The target is an FMN-binding pyridoxamine 5'-phosphate oxidase-like protein from Actinomycetota.

Target sequence: MPDHPFDVDAFLAAPRTARLATNTPAGPAVRPVWFLWEEGAFWTLTGPWAKLRQHVEADPRVAVVVDDCDLATGRVRQVMARGGAELLPFDVPRGRRKLSRYLGPDESRWDRRFTGYLYGDPTAGGAVWLRLAPATLTVKDLSYAVEPPAGPASP

Starting minibinder sequence: LESKSPEGKQLIAEMEVLEKKMFALADEMERTQFDEPYNPDGIDTYLKLSGAYNRKLIRLKELQAA

The two are predicted to dock like this:
Amino acid sequence: MPDHPFDVDAFLAAPRTARLATNTPAGPAVRPVWFLWEEGAFWTLTGPWAKLRQHVEADPRVAVVVDDCDLATGRVRQVMARGGAELLPFDVPRGRRKLSRYLGPDESRWDRRFTGYLYGDPTAGGAVWLRLAPATLTVKDLSYAVEPPAGPASP
Amino acid sequence: LESKSPEGKQLIAEMEVLEKKMFALADEMERTQFDEPYNPDGIDTYLKLSGAYNRKLIRLKELQAA
Repeated sequence: MPDHPFDVDAFLAAPRTARLATNTPAGPAVRPVWFLWEEGAFWTLTGPWAKLRQHVEADPRVAVVVDDCDLATGRVRQVMARGGAELLPFDVPRGRRKLSRYLGPDESRWDRRFTGYLYGDPTAGGAVWLRLAPATLTVKDLSYAVEPPAGPASP
Repeated sequence: LESKSPEGKQLIAEMEVLEKKMFALADEMERTQFDEPYNPDGIDTYLKLSGAYNRKLIRLKELQAA
């Protein structure tokens, strides 16, 4: 049974951003997104404010990269996924879980600019989930040893 | 969209303005790449415009059913 070089579930559970790639009539598009890693899939929010829904409906092939790169410690880790995206009805409980991961567990402290699709005008609709269950998942640990800083300057 | 009444005609005109704003905002957000951490104002604004549009659409349908 193959093991990943690090705990992928833990890595993707941390509040990281992903880069989501899609095919569009104007060529490839890439956008940074928040996501929830749940049920073996990436869940990212979209809606009519973005052309992402239209692009996925026309061509469901997508790719996602989530990485960290910490130059101070030399930690470099990547999770890369590809597959067919599904558009699913939005639901508030999953939306709340995603936002609490980025904004913290106390909803009273959340910046209200992020919560319109959870609590807003019921006539404003249109939020949907873009779900990617990876057809391929590539996991790489590219970390390196950081050399200690040099001592006091020498001539 | 059409209406025989003055109220209906005003609603349609207002909805056209809102729709133009929504298209322009969505087009700008697509070009400049948006995401929740980078443009929460854009999504929030879009939802407010969409709500206003849909409330007018509901009223227009009520007028047309009469």

All structures and effects on binding described here are predicted by computation, and none has been measured.

Round 1 makes the binder mutation Tyr38Val, which is computed to be strongly unfavorable against the starting baseline. Tyr38 sits in the loop between the binder's two helices and rests against target Pro32, while the variant has no reliably predicted binding position. Aromatic rings stack well on proline, and valine is probably too short to cover the same surface.

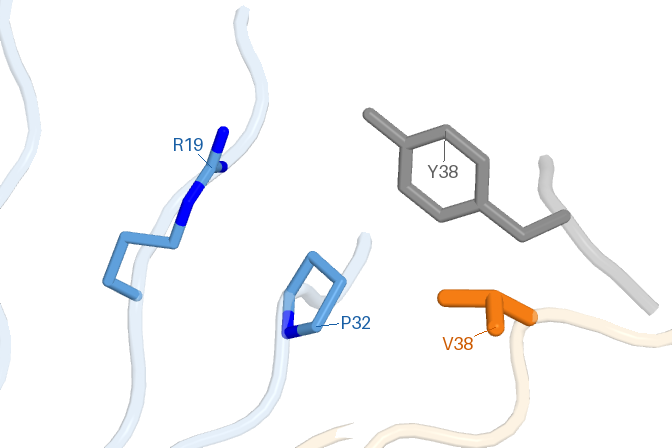
Tyr38Val overlaid on the baseline pose, with the old side chain in gray, the new one in orange, and target Arg19 and Pro32 in blue. In every panel, a dashed line is a polar contact in that particular model; the description keeps to bonds found in a majority of the models.

Round 2 tries Phe34Ser in the same loop, and it is expected to hurt. Binder Phe34 only grazes target Pro32, yet the serine variant cannot be placed on the target with confidence. So light a contact does not explain the loss.

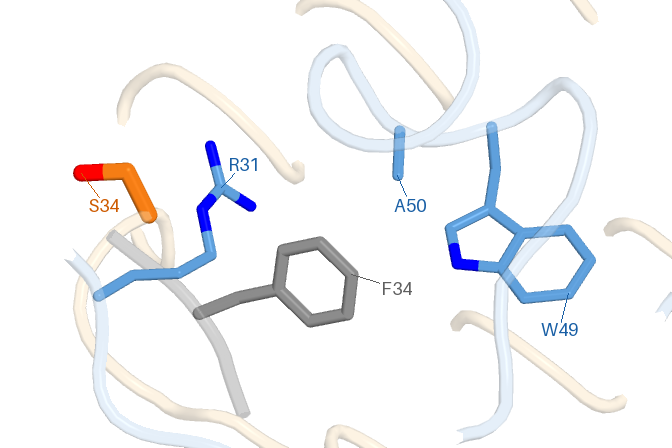
Phe34Ser, shown with target Arg31, Trp49 and Ala50.

Round 3 pairs Met29Ile with Arg55Lys, a combination expected to hurt badly. In the baseline, Met29 on the binder's first helix lies against target Trp49, and Arg55 on its second helix forms a salt bridge with target Asp121. The variant's placement is uncertain. Branched isoleucine may fit poorly beside the tryptophan, or lysine may reach the aspartate less well, but the effects cannot be separated.

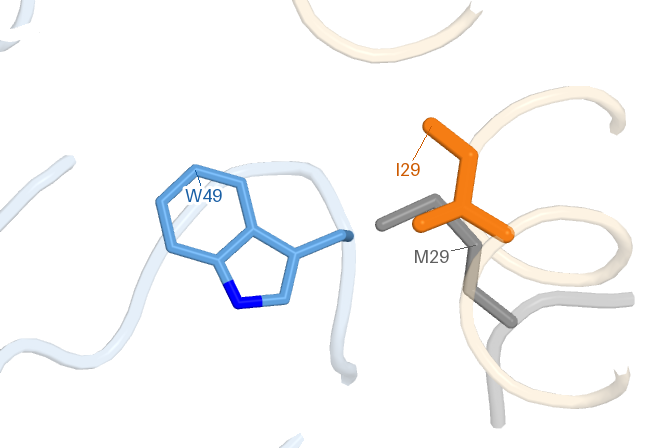
Met29Ile beside target Trp49.

In round 4, Glu30Leu and Asp35Met together are computed to be highly unfavorable. Binder Glu30, on the first helix, forms a salt bridge with target Arg31 and lies against target Lys51, hydrogen bonding to its backbone. Binder Asp35, in the loop, only brushes target Pro32. No dependable complex emerges for the variant. Leucine cannot make the glutamate's polar interactions, a plausible cause, though the methionine may contribute.

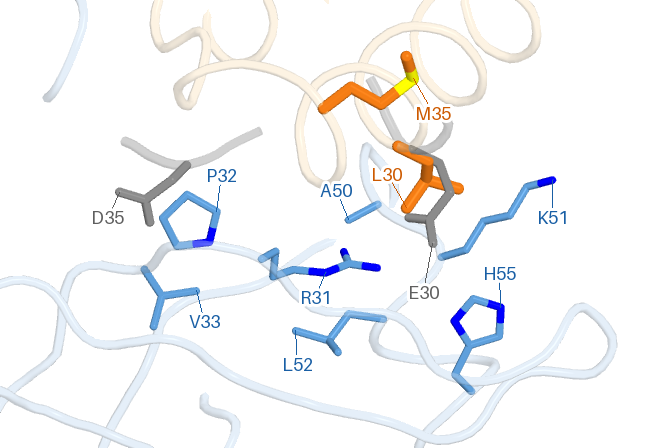
Glu30Leu and Asp35Met overlaid on the baseline pose, with target Arg31, Pro32, Lys51 and His55.

Round 5 combines Glu30Asp with Leu47Met, and the computed effect is very unfavorable. Leu47, on the binder's second helix, nestles among target Trp49, Gly116, Tyr117 and Ala124. Aspartate keeps the charge at binder position 30 but may fall short of target Arg31, while flexible methionine may fill the leucine's site less snugly. Without a trustworthy model of the variant, both ideas remain conjecture.

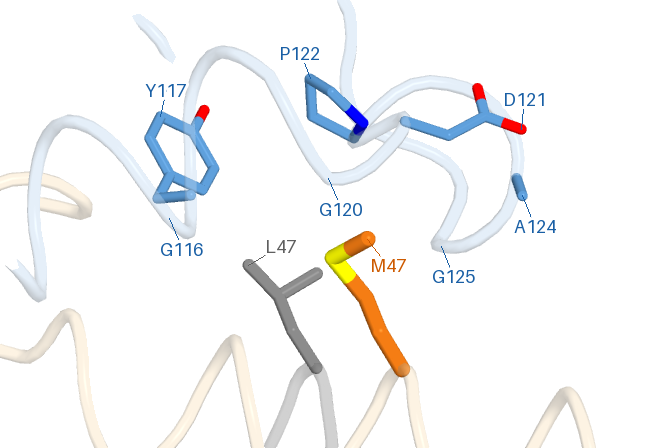
Leu47Met among target Gly116, Tyr117 and Ala124.

Glu36Ala and Asn54Thr, the mutations of round 6, are expected to hurt considerably. From the binder's loop, Glu36 contacts target Trp34, Phe114 and Tyr117, with a hydrogen bond to that tyrosine and a salt bridge to target Lys98. Binder Asn54, on the second helix, touches target Thr123 and bonds to its backbone. The variant finds no convincing position. Alanine can replace neither the glutamate's reach nor its charge, although the threonine could share the blame.

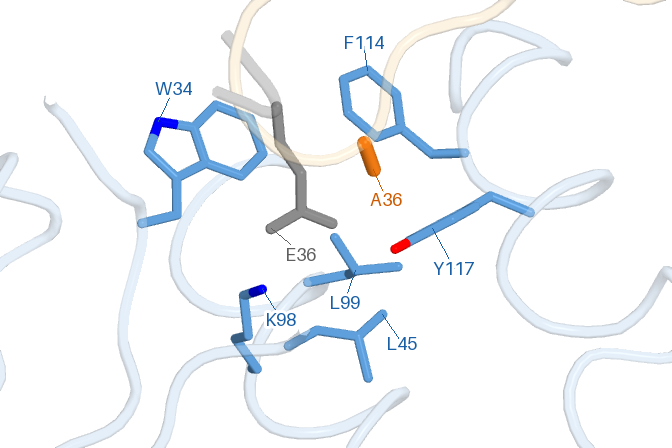
Glu36Ala, with target Trp34, Lys98, Phe114 and Tyr117.

Round 7 tests Glu30Asp with Leu47Ile and is computed to be strongly unfavorable. The bound arrangement is too uncertain to show what survives of binder Glu30's salt bridge to target Arg31 or binder Leu47's packing against target Trp49 and Tyr117. Glu30Asp is shared with round 5, which suggests that length matters at position 30, but both replacements for Leu47 could also be harmful.

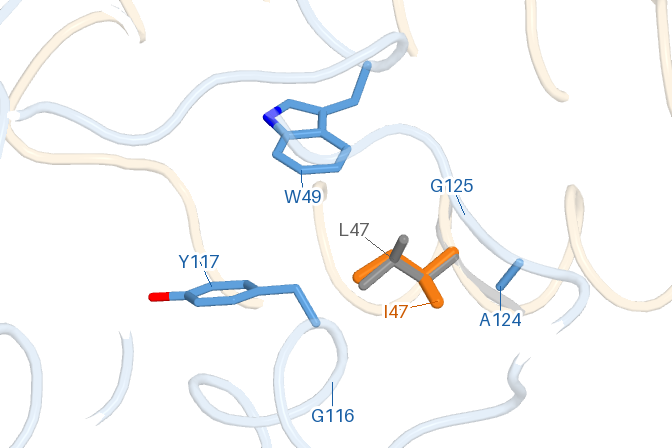
Leu47Ile overlaid on the baseline pose, near target Trp49, Gly116, Tyr117 and Ala124.

Round 8 makes Phe34Leu alone, a mutation computed to be unfavorable, so the starting design remains the baseline. Leucine keeps the position hydrophobic, yet the complex becomes uncertain, as it does with serine. The phenylalanine's faint contact with target Pro32 offers little explanation, and an effect on the binder's loop shape is only a possibility.

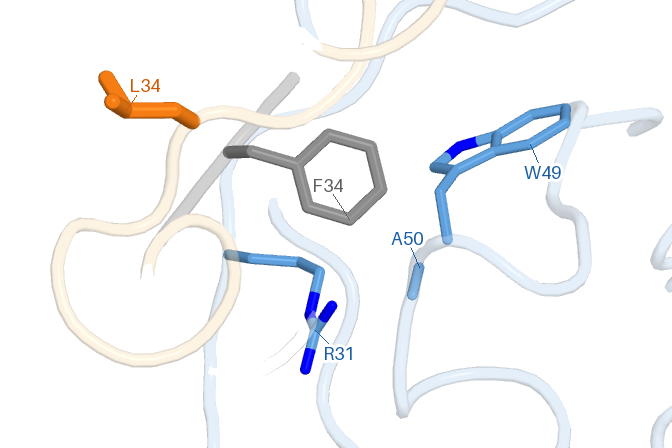
Phe34Leu, shown with target Arg31, Trp49 and Ala50.

Round 9 joins Phe34Ser with Pro40Leu, and the pair is expected to help greatly. At the start of the binder's second helix, Leu40 lies against target Arg113 and Phe114, as the proline does, while binder Ser34 just skims target Arg31. Nearby contacts rearrange. Binder Asp35 gains hydrogen bonds to target Thr46 and Trp49, and binder Gln33 meets target Ala29. Binder Ala26 leaves target Trp49, and binder Glu36 leaves target Trp34 and Phe114.

Because Phe34Ser alone is unfavorable, the gain appears to depend on Pro40Leu, possibly in cooperation with the serine. Leucine offers more hydrophobic surface and lifts proline's backbone constraint, which may let the loop settle differently. Both mutations enter the baseline.

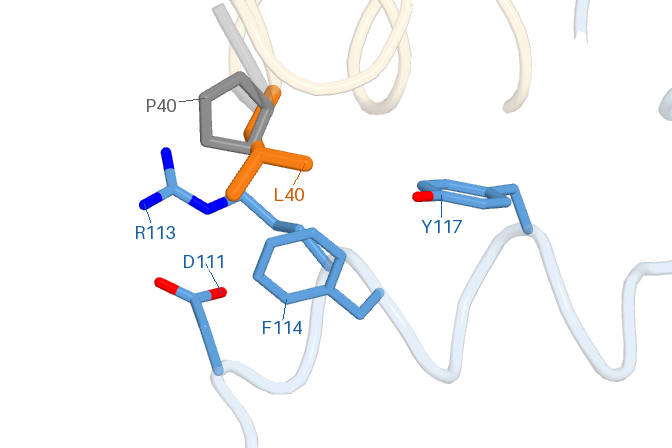
Pro40Leu, with target Asp111, Arg113, Phe114 and Tyr117.

In round 10, Met29Ala is computed to be favorable and is carried forward. Binder position 29 trades its contact with target Trp49 for one with target Ala50. Binder Ala26 also reaches that alanine, and binder Leu40 adds target Tyr117, although binder Tyr46 loses its hydrogen bond to the backbone of target Pro48. A small side chain probably lets the first helix sit closer. That would fit round 3, though the isoleucine there comes with another mutation and an earlier baseline.

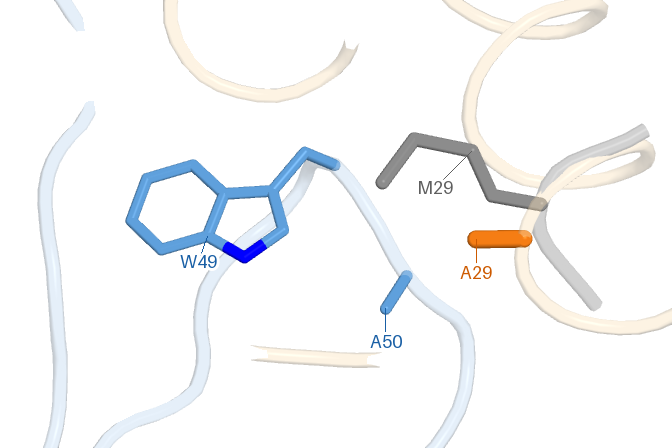
Met29Ala beside target Trp49 and Ala50.

Round 11 introduces Leu25Ile and Asn54Phe, which together are expected to help and become part of the baseline. On the binder's first helix, Ile25 rests against target Trp49, which Leu25 hardly reaches. Binder Phe54 gives up the asparagine's contacts with target Thr123 and lies on target Ala124. Elsewhere, binder Ala26 regains target Trp49 and binder Glu30 adds a hydrogen bond to target His55, while binder Tyr38 loses contact with target Trp34. Better nonpolar coverage is a reasonable explanation, but neither mutation can be credited alone.

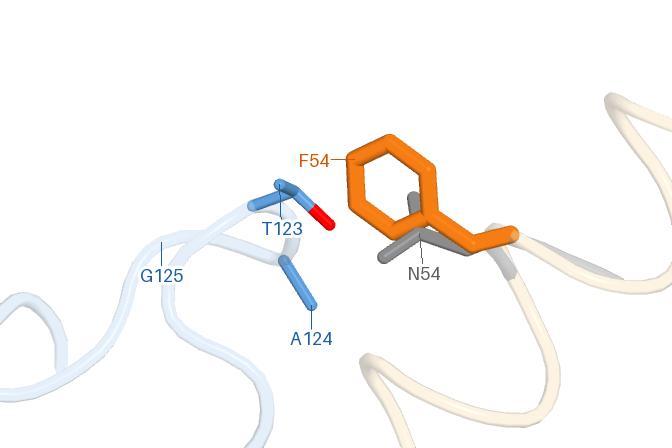
Asn54Phe, with target Thr123, Ala124 and Gly125.

Round 12 brings Leu1Met and Glu36Asp, with an unfavorable computed result. Binder position 1 makes no lasting target contact in either form. Binder Asp36 keeps the glutamate's packing against target Leu45 and Tyr117, its hydrogen bond to that tyrosine and its salt bridge to target Lys98, and adds a backbone-to-backbone hydrogen bond with target Trp34. These contacts do not account for the decline, though a shorter side chain might strain the loop to maintain them.

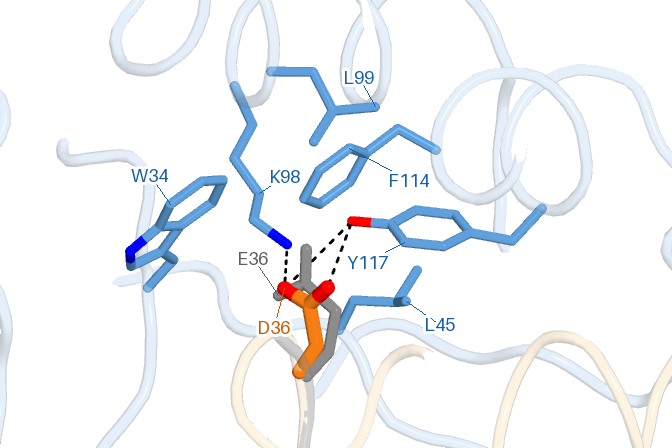
Glu36Asp among target Trp34, Leu45, Lys98 and Tyr117.

In round 13, Glu36Phe and Tyr46Phe are expected to hurt severely. Binder Phe36 contacts target Leu45, Leu99, Phe114 and Tyr117 but forfeits the salt bridge to target Lys98 and the hydrogen bond to the tyrosine. On the binder's second helix, Phe46 keeps the contacts with target Pro48 and Trp49, while binder Leu40 loses target Tyr117. Extra hydrophobic packing seems a poor substitute for the carboxylate's interactions, although removing the hydroxyl at position 46 may also matter.

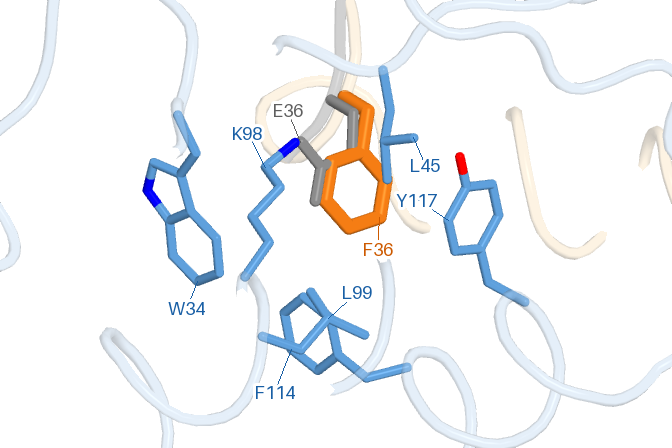
Glu36Phe among target Leu45, Lys98, Leu99, Phe114 and Tyr117.

Round 14 couples Asp27Gln with Leu40Arg and is computed to be highly unfavorable. In the baseline, Asp27 on the binder's first helix pairs with target Lys51, and binder Leu40 covers target Arg113, Phe114 and Tyr117. The variant cannot be positioned reliably. Glutamine removes the charge that complements the lysine, and arginine brings positive charge toward target Arg112 and Arg113, so either could be responsible.

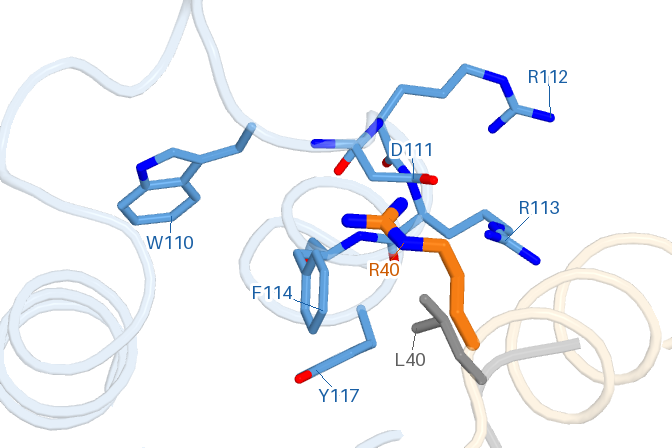
Leu40Arg overlaid on the baseline pose, with target Arg112, Arg113, Phe114 and Tyr117.

Leu40Gln and Ile43Leu, tested in round 15, are expected to hurt a great deal. Ile43 sits a turn along the binder's second helix from Leu40 and contacts target Trp49 and Tyr117. The prediction yields no credible complex for the variant. Polar glutamine may suit the aromatic surface of target Phe114 and Tyr117 poorly, and altered branching at position 43 may disturb the adjoining fit.

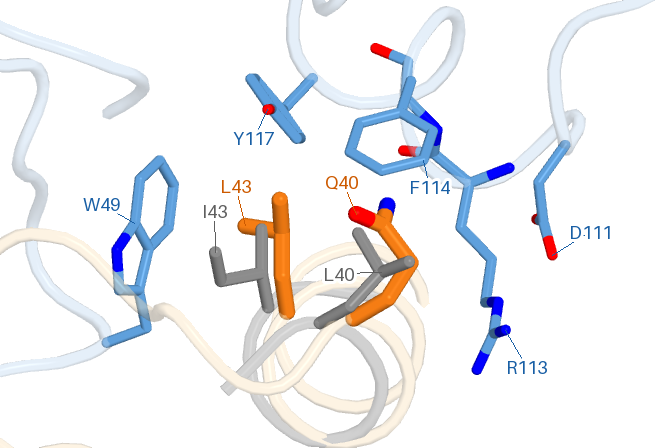
Leu40Gln and Ile43Leu, with target Trp49, Arg113, Phe114 and Tyr117.

Round 16 makes Asp35Tyr, which is computed to be strongly unfavorable and leaves the baseline unchanged. Binder Asp35 hydrogen bonds to target Thr46 and Trp49, whereas the tyrosine bonds to target Arg31 and lies against it and target Val33, Ala50 and Leu52. Binder Glu30 loses its bond to target His55, and binder Gln33 loses its hold on target Ala29 and the Val30 backbone. The bulky ring appears to win its contacts by disrupting the surrounding polar network.

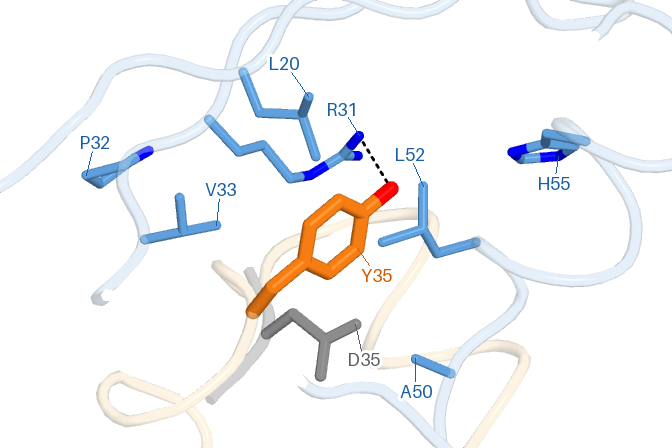
Asp35Tyr, with target Arg31, Val33, Ala50, Leu52 and His55.

The best design overall is the baseline from round 11, which carries Leu25Ile, Met29Ala, Phe34Ser, Pro40Leu and Asn54Phe. It is computed to be far more favorable than the start, and its interface is predicted with confidence.

Final sequence: LESKSPEGKQLIAEMEVLEKKMFAIADEAERTQSDEPYNLDGIDTYLKLSGAYFRKLIRLKELQAA

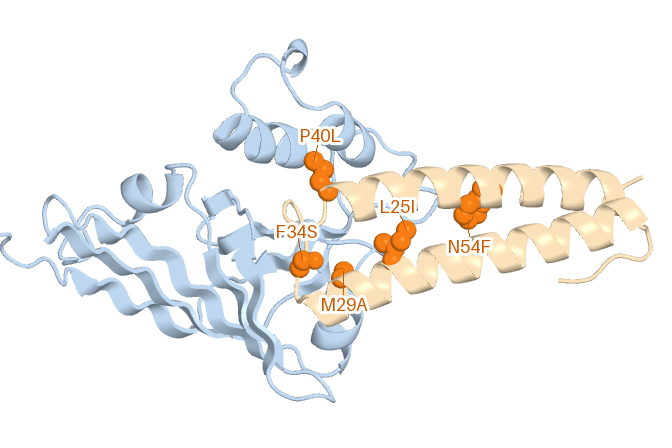
The whole final complex, with the target in pale blue, the binder in pale orange, and the side chains that differ from the start as orange spheres.

The predictions favor a binder that surrounds target Trp49 and Tyr117 with well-fitted nonpolar side chains. On the binder's first helix, that means Ile25 and small residues at 26 and 29, facing target Trp49 and Ala50. On its second helix, Leu40, Ile43, Tyr46 and Leu47 cover target Pro48, Trp49, Phe114 and Tyr117, and binder Phe54 extends the surface to target Ala124. In the binder's loop, tyrosine is preferred to valine at 38, against target Pro32.

They also favor acidic side chains of particular lengths: binder Glu30 for target Arg31 and His55, binder Asp35 for target Thr46 and Trp49, and binder Glu36 for target Lys98 and Tyr117. Binder Asp27, Asp41 and Asp44 are modelled in salt bridges with target Lys51, Arg113 and Arg112, respectively.

The evidence is most direct for binder Ala29, Asp35, Tyr38 and, alongside Ser34, Leu40. The other preferences rest on paired mutations or modelled contacts alone. Within those limits, the predictions argue against shortening or neutralizing the binder's glutamates at 30 and 36, placing a bulky ring at 35, putting a polar or positive residue at 40, or replacing Phe34 while Pro40 remains.